Engineer: What is the starting design, and how does it sit on its target?

The target is a YtkA-like domain-containing protein from Chloroflexota: MRNLLIIILLLTLVGCRESAQPTPTRAPDAPRLILEVDPDPPAVGEAALLITLTAPDGQPIDGAQITVRGDMNHAGMQPVMGLSAGSESGVYRVPFRWTMGGDWIITVTASLPDGAQIVETFDLSVES

The binder is a 121-residue nanobody: QVQLVESGGRLVQTGGSLRLSCAASGDISSVSFMGWFRQAPGKEREFVAAIEWSGGNTYYADSVAGRFTISRDNAKNTVALQMNSLKPEDTAIYYCAAFGFPSPYDPKDYWGQGTQVTVSS

Predicted starting complex, target first:
């Protein structure tokens, strides 16, 4: 009888096949929001945030209003705000400015055309 | 906690100009942006213009850039939209909006009732 343990090890690797990764099935209806920064890595100075917004089926979502709040990871620091004016193929450009190096929490809010709202937070480090 | 009241919508001819106004009242201390959206019949509401409340940076949809100007009156807690070179495609209900963060990670949107703009041929 051949190596049933090898078959069991291959079945545990079946979890890796689910890594072809739509959004987890527990929230299949949620749009996906991805943040990219320009320049990358981020450094003090002028920047842009690129937000990609896609439906669960992978289609781009245009027509959302994107607002951004950047907070530094220190109490009492002034937040930095950003707003999109439009999109192309689900990509929203938000003019931004990194005012200090250090750890930032970026809160992205997407208000969708159907009235739904998505709020996502991102942690990133900005180089001096 | 923020109330927004639009005014100034009316019928104008193609190529004409119109100024909309939005008065904000209540606790505006958490408001980060104020701006304008519009909804034409049978279409979804779309972004028109916004101004950052404290920084004064302005944002425009491509369809209105160069024709529309947003401004803020600090003394009156108002925002205005100057609309020049109006086209029939600008016909819509125009809504004032404010976007704020009453809590750092809990954004809140505020909306007015809208004002009708009609651009005739």
């Amino acid at each position: 009888m051949r190596n049933l343990l090898i078959i069991i090890l291959l079945l545990t690797l079946v979890g890796c096949r689910e890594s072809a990764q739509p959004t987890p099935t527990r929230a299949p209806d949620a749009p996906r929001l991805i943040l990219e920064v320009d320049p990358d890595p981020p450094a003090v100075g002028e920047a842009a945030l690129l937000i990609t917004l896609t439906a669960p089926d992978g289609q781009p979502i245009d027509g959302a209003q994107i607002t951004v709040r950047g907070d530094m990871n220190h109490a009492g620091m002034q937040p930095v705000m950003g707003l999109s004016a439009g999109s192309e193929s689900g990509v929203y450009r938000v003019p931004f400015r990194w005012t200090m190096g250090g750890d930032w929490i970026i809160t992205v809010t997407a208000s969708l055309p159907d009235g739904a709202q998505i709020v996502e937070t991102f942690d990133l480090s900005v180089e001096s | 906690q923020v109330q927004l009241v639009e005014s100034g919508g009316r019928l104008v001819q193609t190529g004409g100009s119109l100024r909309l106004s939005c008065a904000a009242s209540g606790d505006i201390s958490s408001v980060s942006f104020m701006g304008w959206f519009r909804q034409a019949p049978g279409k979804e509401r779309e972004f028109v213009a916004a101004i950052e409340w404290s920084g004064g940076n302005t944002y425009y949809a491509d369809s209105v850039a160069g024709r529309f100007t947003i401004s803020r009156d600090n003394a009156k807690n108002t925002v205005a939209l100057q609309m020049n070179s109006l086209k029939p495609e600008d016909t819509a209900i125009y809504y004032c909006a404010a976007f704020g963060f009453p809590s750092p990670y809990d954004p809140k949107d505020y909306w007015g009732q809208g004002t009708q703009v009609t651009v005739s041929s």

Analyst: All structures and outcomes here are computed, and none is confirmed by experiment. Numbering runs sequentially along each chain, without an antibody scheme.

The nanobody lies mainly across the target's strands. In CDR1, S32 meets target M81, and F33 covers target T67, M81, G82 and L83. In CDR3, F99 rests on target Q65 and T67, F101 on target R69 and M81, and P104, Y105, P107 and D109 extend the interface. Y59 in CDR2 touches target L83, while framework F37, E44 and F47 reach target Q65, P113 and the L83/A85 pair, respectively.

Engineer: What happens with S32A, P102G and Y105G?

Analyst: This mutant is expected to help, and it becomes the baseline. A32 keeps the contact with target M81. Where proline had no steady partner, G102 makes a backbone hydrogen bond to target R69, perhaps because the loop bends more freely. G105 gives up tyrosine's packing on target I105. The pose also shifts, so no single swap can take the credit.

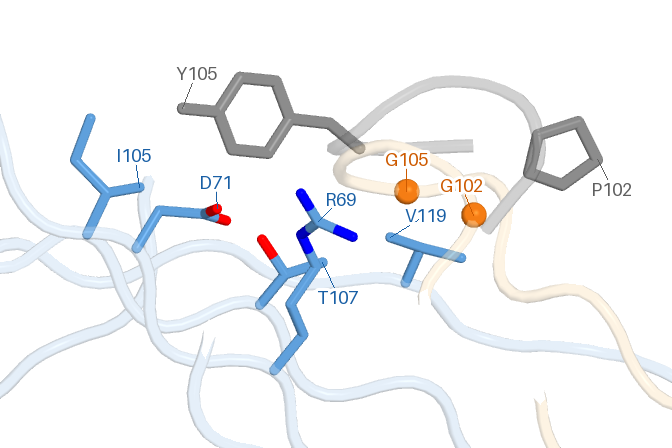
Y105G and P102G near target R69, D71 and I105, with old side chains gray, new ones orange and target residues blue. These views use one predicted model apiece and draw its polar contacts as dashes; the text counts only contacts that most of the models share.

Engineer: How about E52L with Y59P?

Analyst: The pair is expected to hurt badly. Binder E52 only grazed target R97, while Y59 lay against target P95, and the mutant has no reliable placement. Proline removes an aromatic ring and may distort the backbone, though leucine could share the blame.

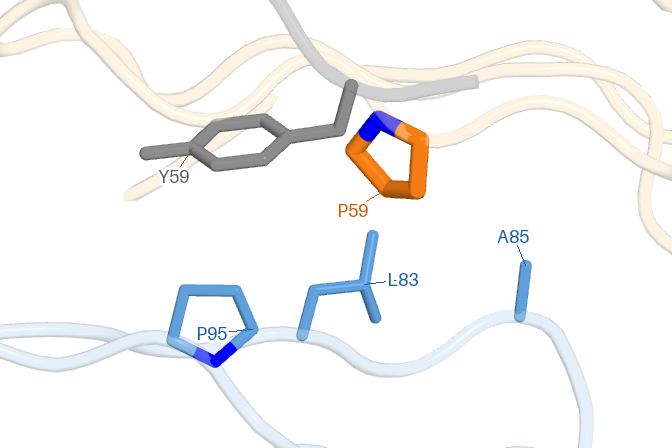
Y59P beside target L83, A85 and P95.

Engineer: And G102E with D109E?

Analyst: Little change is expected, so the baseline stays. Binder 102 loses its backbone bond to target R69, while the longer E109 forms a hydrogen bond to target S111, where aspartate only brushed target Q65. These and other gains and losses may cancel.

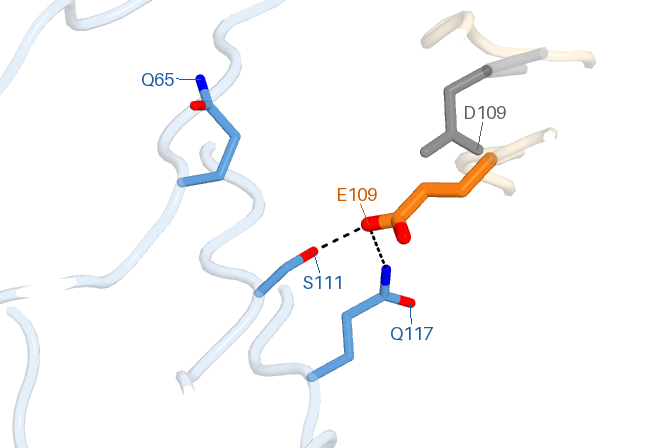
D109E with target Q65, S111 and Q117.

Engineer: What do E52A and P104S do?

Analyst: They are expected to hurt greatly. Binder P104 rested on target R69, E52 had only a marginal contact, and no dependable pose remains. Proline's ring may help hold CDR3 in shape, but the two swaps cannot be separated.

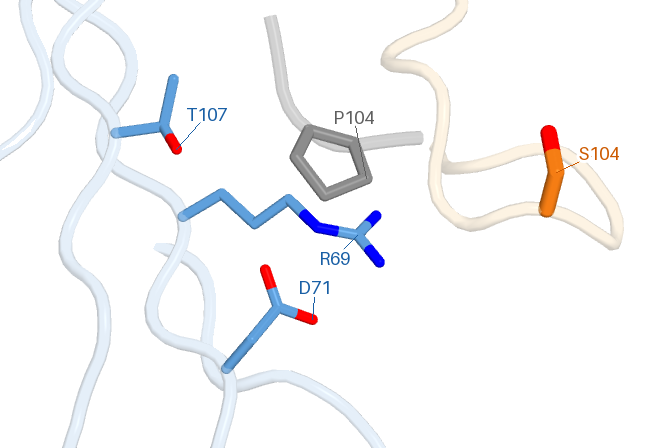
P104S laid onto the baseline pose, near target R69, D71 and T107.

Engineer: Suppose the swaps are F99I and S103T.

Analyst: Expect them to hurt severely. Binder F99 lay against target Q65 and L83, and S103 skimmed target R69. The mutant cannot be placed with confidence, possibly because branched isoleucine is a poor substitute for a broad, flat ring.

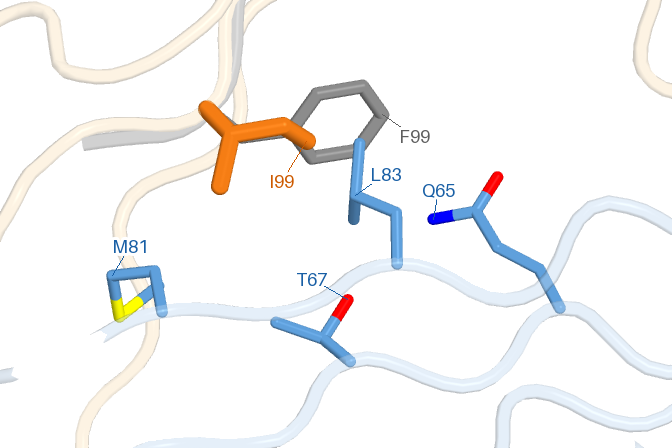
F99I overlaid on the baseline pose, with target Q65, T67, M81 and L83.

Engineer: What about G100A and P107T?

Analyst: These are expected to help a great deal, and both carry forward. A100, like glycine, hardly touches target M81. Binder 107 leaves target T109 and, as threonine, settles against target T67, R69 and M81. Binder F99 gains target M81, and F101 gains packing on target R69 and V80, although F101 and G102 lose their backbone bonds to that arginine. Closer packing around this patch plausibly outweighs the lost bonds.

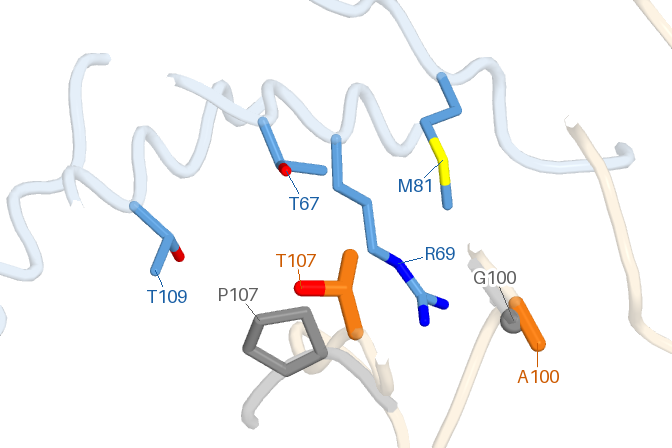
P107T and G100A among target T67, R69, M81 and T109.

Engineer: From that baseline, how do F33M and F99N fare?

Analyst: The mutant is expected to hurt the design sharply, and its pose is uncertain. Both binder rings covered target M81 and L83. Flexible methionine and small, polar asparagine probably cover those hydrophobic side chains less well.

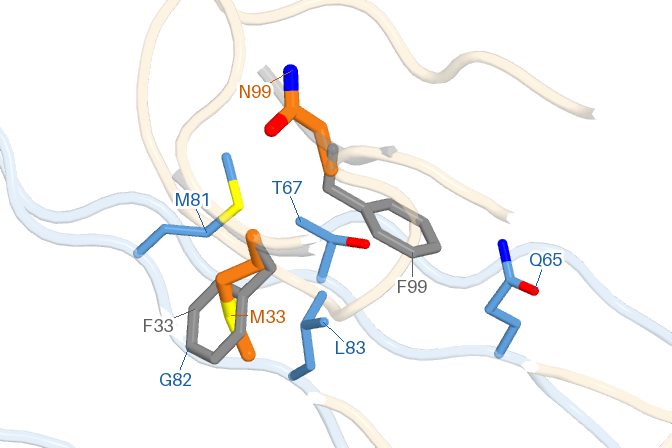
F33M and F99N laid onto the baseline pose, by target Q65, M81, G82 and L83.

Engineer: What if F33M comes with A100I and G102K?

Analyst: That combination is expected to hurt heavily too. M33 still reaches target M81 and L83 but loses G82. Neither I100 nor K102 finds a steady partner, where their smaller predecessors brushed the target. The pose shifts, and binder E44, F47 and Y59 lose target P113, A85 and P95, respectively. Extra bulk in the loop may contribute to that displacement.

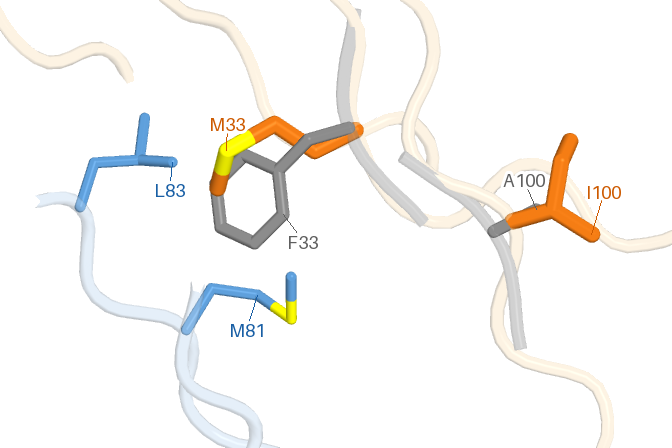
F33M and A100I near target M81 and L83, with the old binder laid onto the new pose.

Engineer: Consider A32V, F99Y and G105F.

Analyst: Together they are expected to hurt a lot. Binder A32 and F99 both met target M81, while G105 lightly touched target R69, D71 and T107. Every swap adds bulk, so crowding is possible, but without a trustworthy pose the cause stays open.

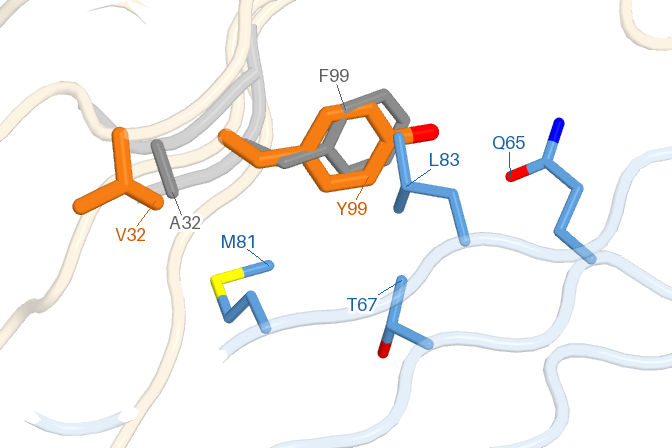
F99Y and A32V beside target Q65, T67, M81 and L83.

Engineer: Where do A100E and S103G lead?

Analyst: They are expected to hurt substantially, leaving no clear docking position. Binder A100 sat at the edge of target M81, and the S103 backbone bonded to target R69. Glutamate may bring charge too near a hydrophobic patch, and glycine may loosen the backbone that made the bond.

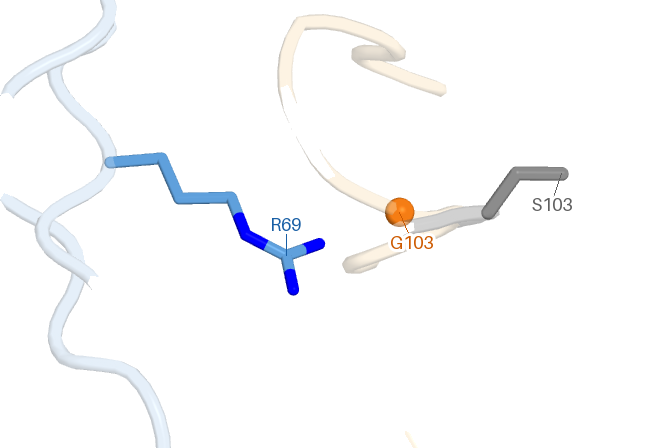
S103G overlaid on the baseline pose, next to target R69.

Engineer: And F101Y with P104L?

Analyst: This pair is expected to hurt considerably. Y101 keeps target R69, P79 and M81 but loses V80, and L104 lacks even proline's faint touch on target R69. As the pose shifts, binder F99 leaves target M81, and S103 and D106 lose their backbone bonds to target R69. New hydrogen bonds from binder G102 and T107 apparently do not compensate.

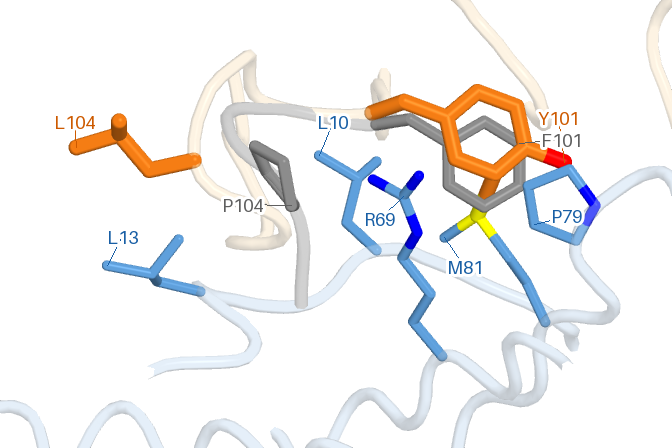
F101Y and P104L near target R69, P79 and M81, with the old binder laid onto the new pose.

Engineer: What comes of F99L and G102A?

Analyst: Expect this mutant to hurt badly. Binder F99 spanned target Q65, M81 and L83, and G102 grazed target R69. No convincing pose emerges. Leucine keeps the hydrophobic character without the ring's shape, while alanine may restrict the loop's turn.

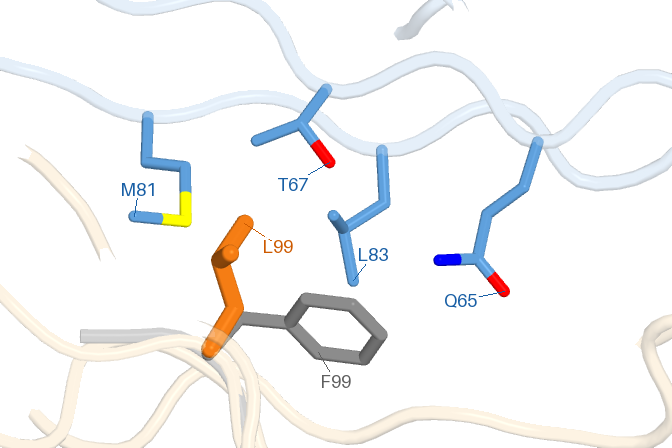
F99L laid onto the baseline pose, facing target Q65, T67, M81 and L83.

Engineer: How does S103G do alongside G105R?

Analyst: The two are expected to hurt markedly, and the placement is unresolved. Glycine again replaces the serine whose backbone bonded to target R69. Binder 105, previously a light contact, may now put a positive charge near that same arginine, despite the nearby acidic target D71.

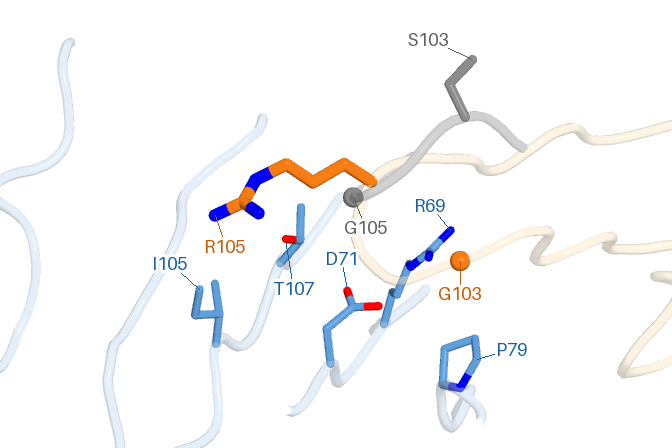
G105R and S103G overlaid on the baseline pose, near target R69, D71 and I105.

Engineer: Take P104E and T107Y.

Analyst: These are expected to hurt severely. Binder P104 only brushed target R69, whereas binder T107 nestled against target T67, R69 and M81. Tyrosine may be too large for that spot, although there is no reliable pose to show it.

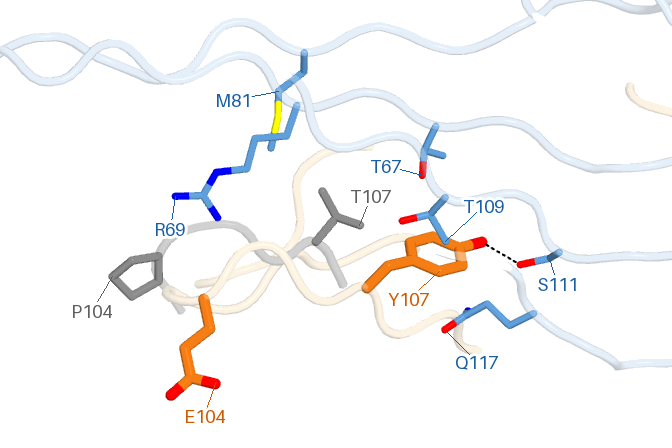
T107Y and P104E with target T67, R69, M81 and T109.

Engineer: What about F33L, F99V and P104T?

Analyst: The trio is expected to hurt greatly, with no settled pose. The two binder rings over target M81 and L83 become smaller aliphatic groups, and the proline beside target R69 goes too. Reduced coverage of the hydrophobic patch is a likely contributor.

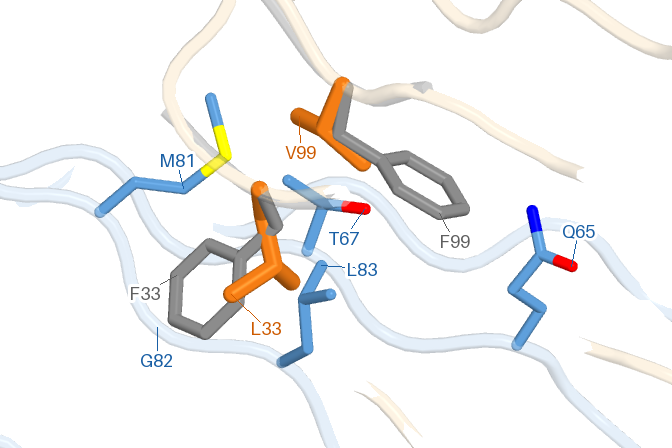
F99V and F33L laid onto the baseline pose, by target Q65, M81, G82 and L83.

Engineer: And P104E with G105Y?

Analyst: This mutant is expected to help, and it becomes the baseline. E104 trades proline's faint contact for no steady one. Y105 restores the starting tyrosine and lies against target D71 and I105, where glycine offered little. A backbone bond to target R69 passes from binder S103 to G102. The added ring is a plausible source of the gain, though it is not isolated. Since P104E is tolerated here, T107Y looks the likelier problem in the earlier pairing.

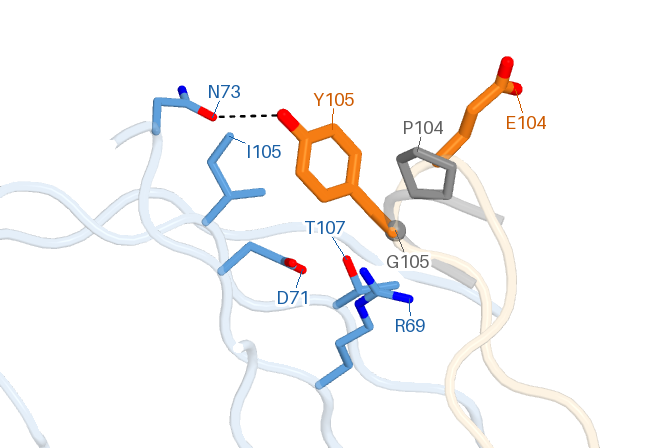
G105Y and P104E near target R69, D71, N73 and I105.

Engineer: How do F99M and D106Y fare?

Analyst: They are expected to hurt a great deal. Binder F99 covered target M81 and L83, and the D106 backbone bonded to target R69. The mutant has no dependable placement, perhaps because methionine fits less well or tyrosine disturbs the loop around the arginine.

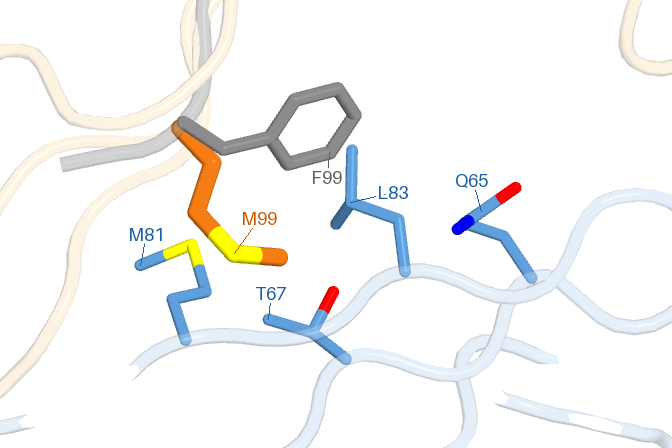
F99M overlaid on the baseline pose, with target Q65, T67, M81 and L83.

Engineer: What happens with F33D and Y105S?

Analyst: Expect them to hurt heavily, leaving the pose in doubt. Binder F33 lay across target M81, G82 and L83, and Y105 against target D71 and I105. Both rings disappear, and aspartate's charge probably suits the hydrophobic patch poorly.

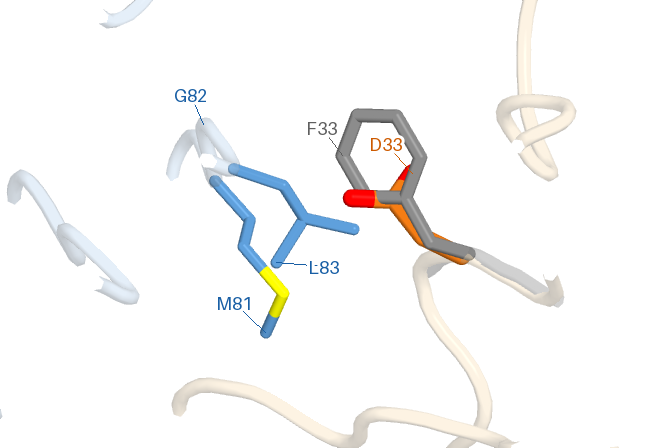
F33D laid onto the baseline pose, beside target M81, G82 and L83.

Engineer: Which design comes out best overall?

Analyst: It is the one carrying S32A, G100A, P102G, P104E and P107T, with tyrosine back at binder 105. Relative to the start, these swaps together are expected to help greatly, and the interface is predicted with confidence.

Its sequence is: QVQLVESGGRLVQTGGSLRLSCAASGDISSVAFMGWFRQAPGKEREFVAAIEWSGGNTYYADSVAGRFTISRDNAKNTVALQMNSLKPEDTAIYYCAAFAFGSEYDTKDYWGQGTQVTVSS

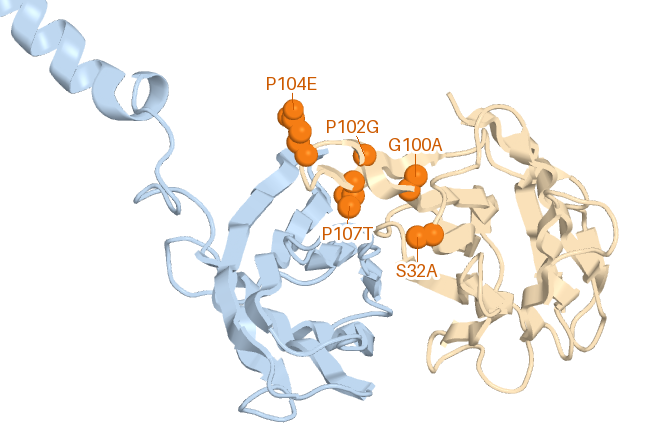
The whole final complex, with the target pale blue, the binder pale orange and side chains that differ from the start as orange spheres.

Engineer: So what does this target want from a binder?

Analyst: The predictions favor phenylalanines at binder 33 and 99 over target M81 and L83, and another at binder 101 against target R69, P79, V80 and M81. They favor a CDR3 that offers backbone hydrogen bonds to target R69, here from G102 and D106, with small residues at 100 and 102 and a compact threonine at 107. In that setting, tyrosine at binder 105 suits target D71 and I105, while binder 104 can carry glutamate. Binder A32, F37, E44, F47 and Y59 complete the interface.

They disfavor replacing those phenylalanines, even with tyrosine or, at 33 and 99, with other hydrophobic residues. Bulk or charge at binder 100, glycine at 103, a large ring at 107 and replacements for E52 also appear only in mutants that fare much worse. Every mutant combines swaps, so these preferences are inferences, best supported at binder 99, where many different replacements accompany a large predicted loss.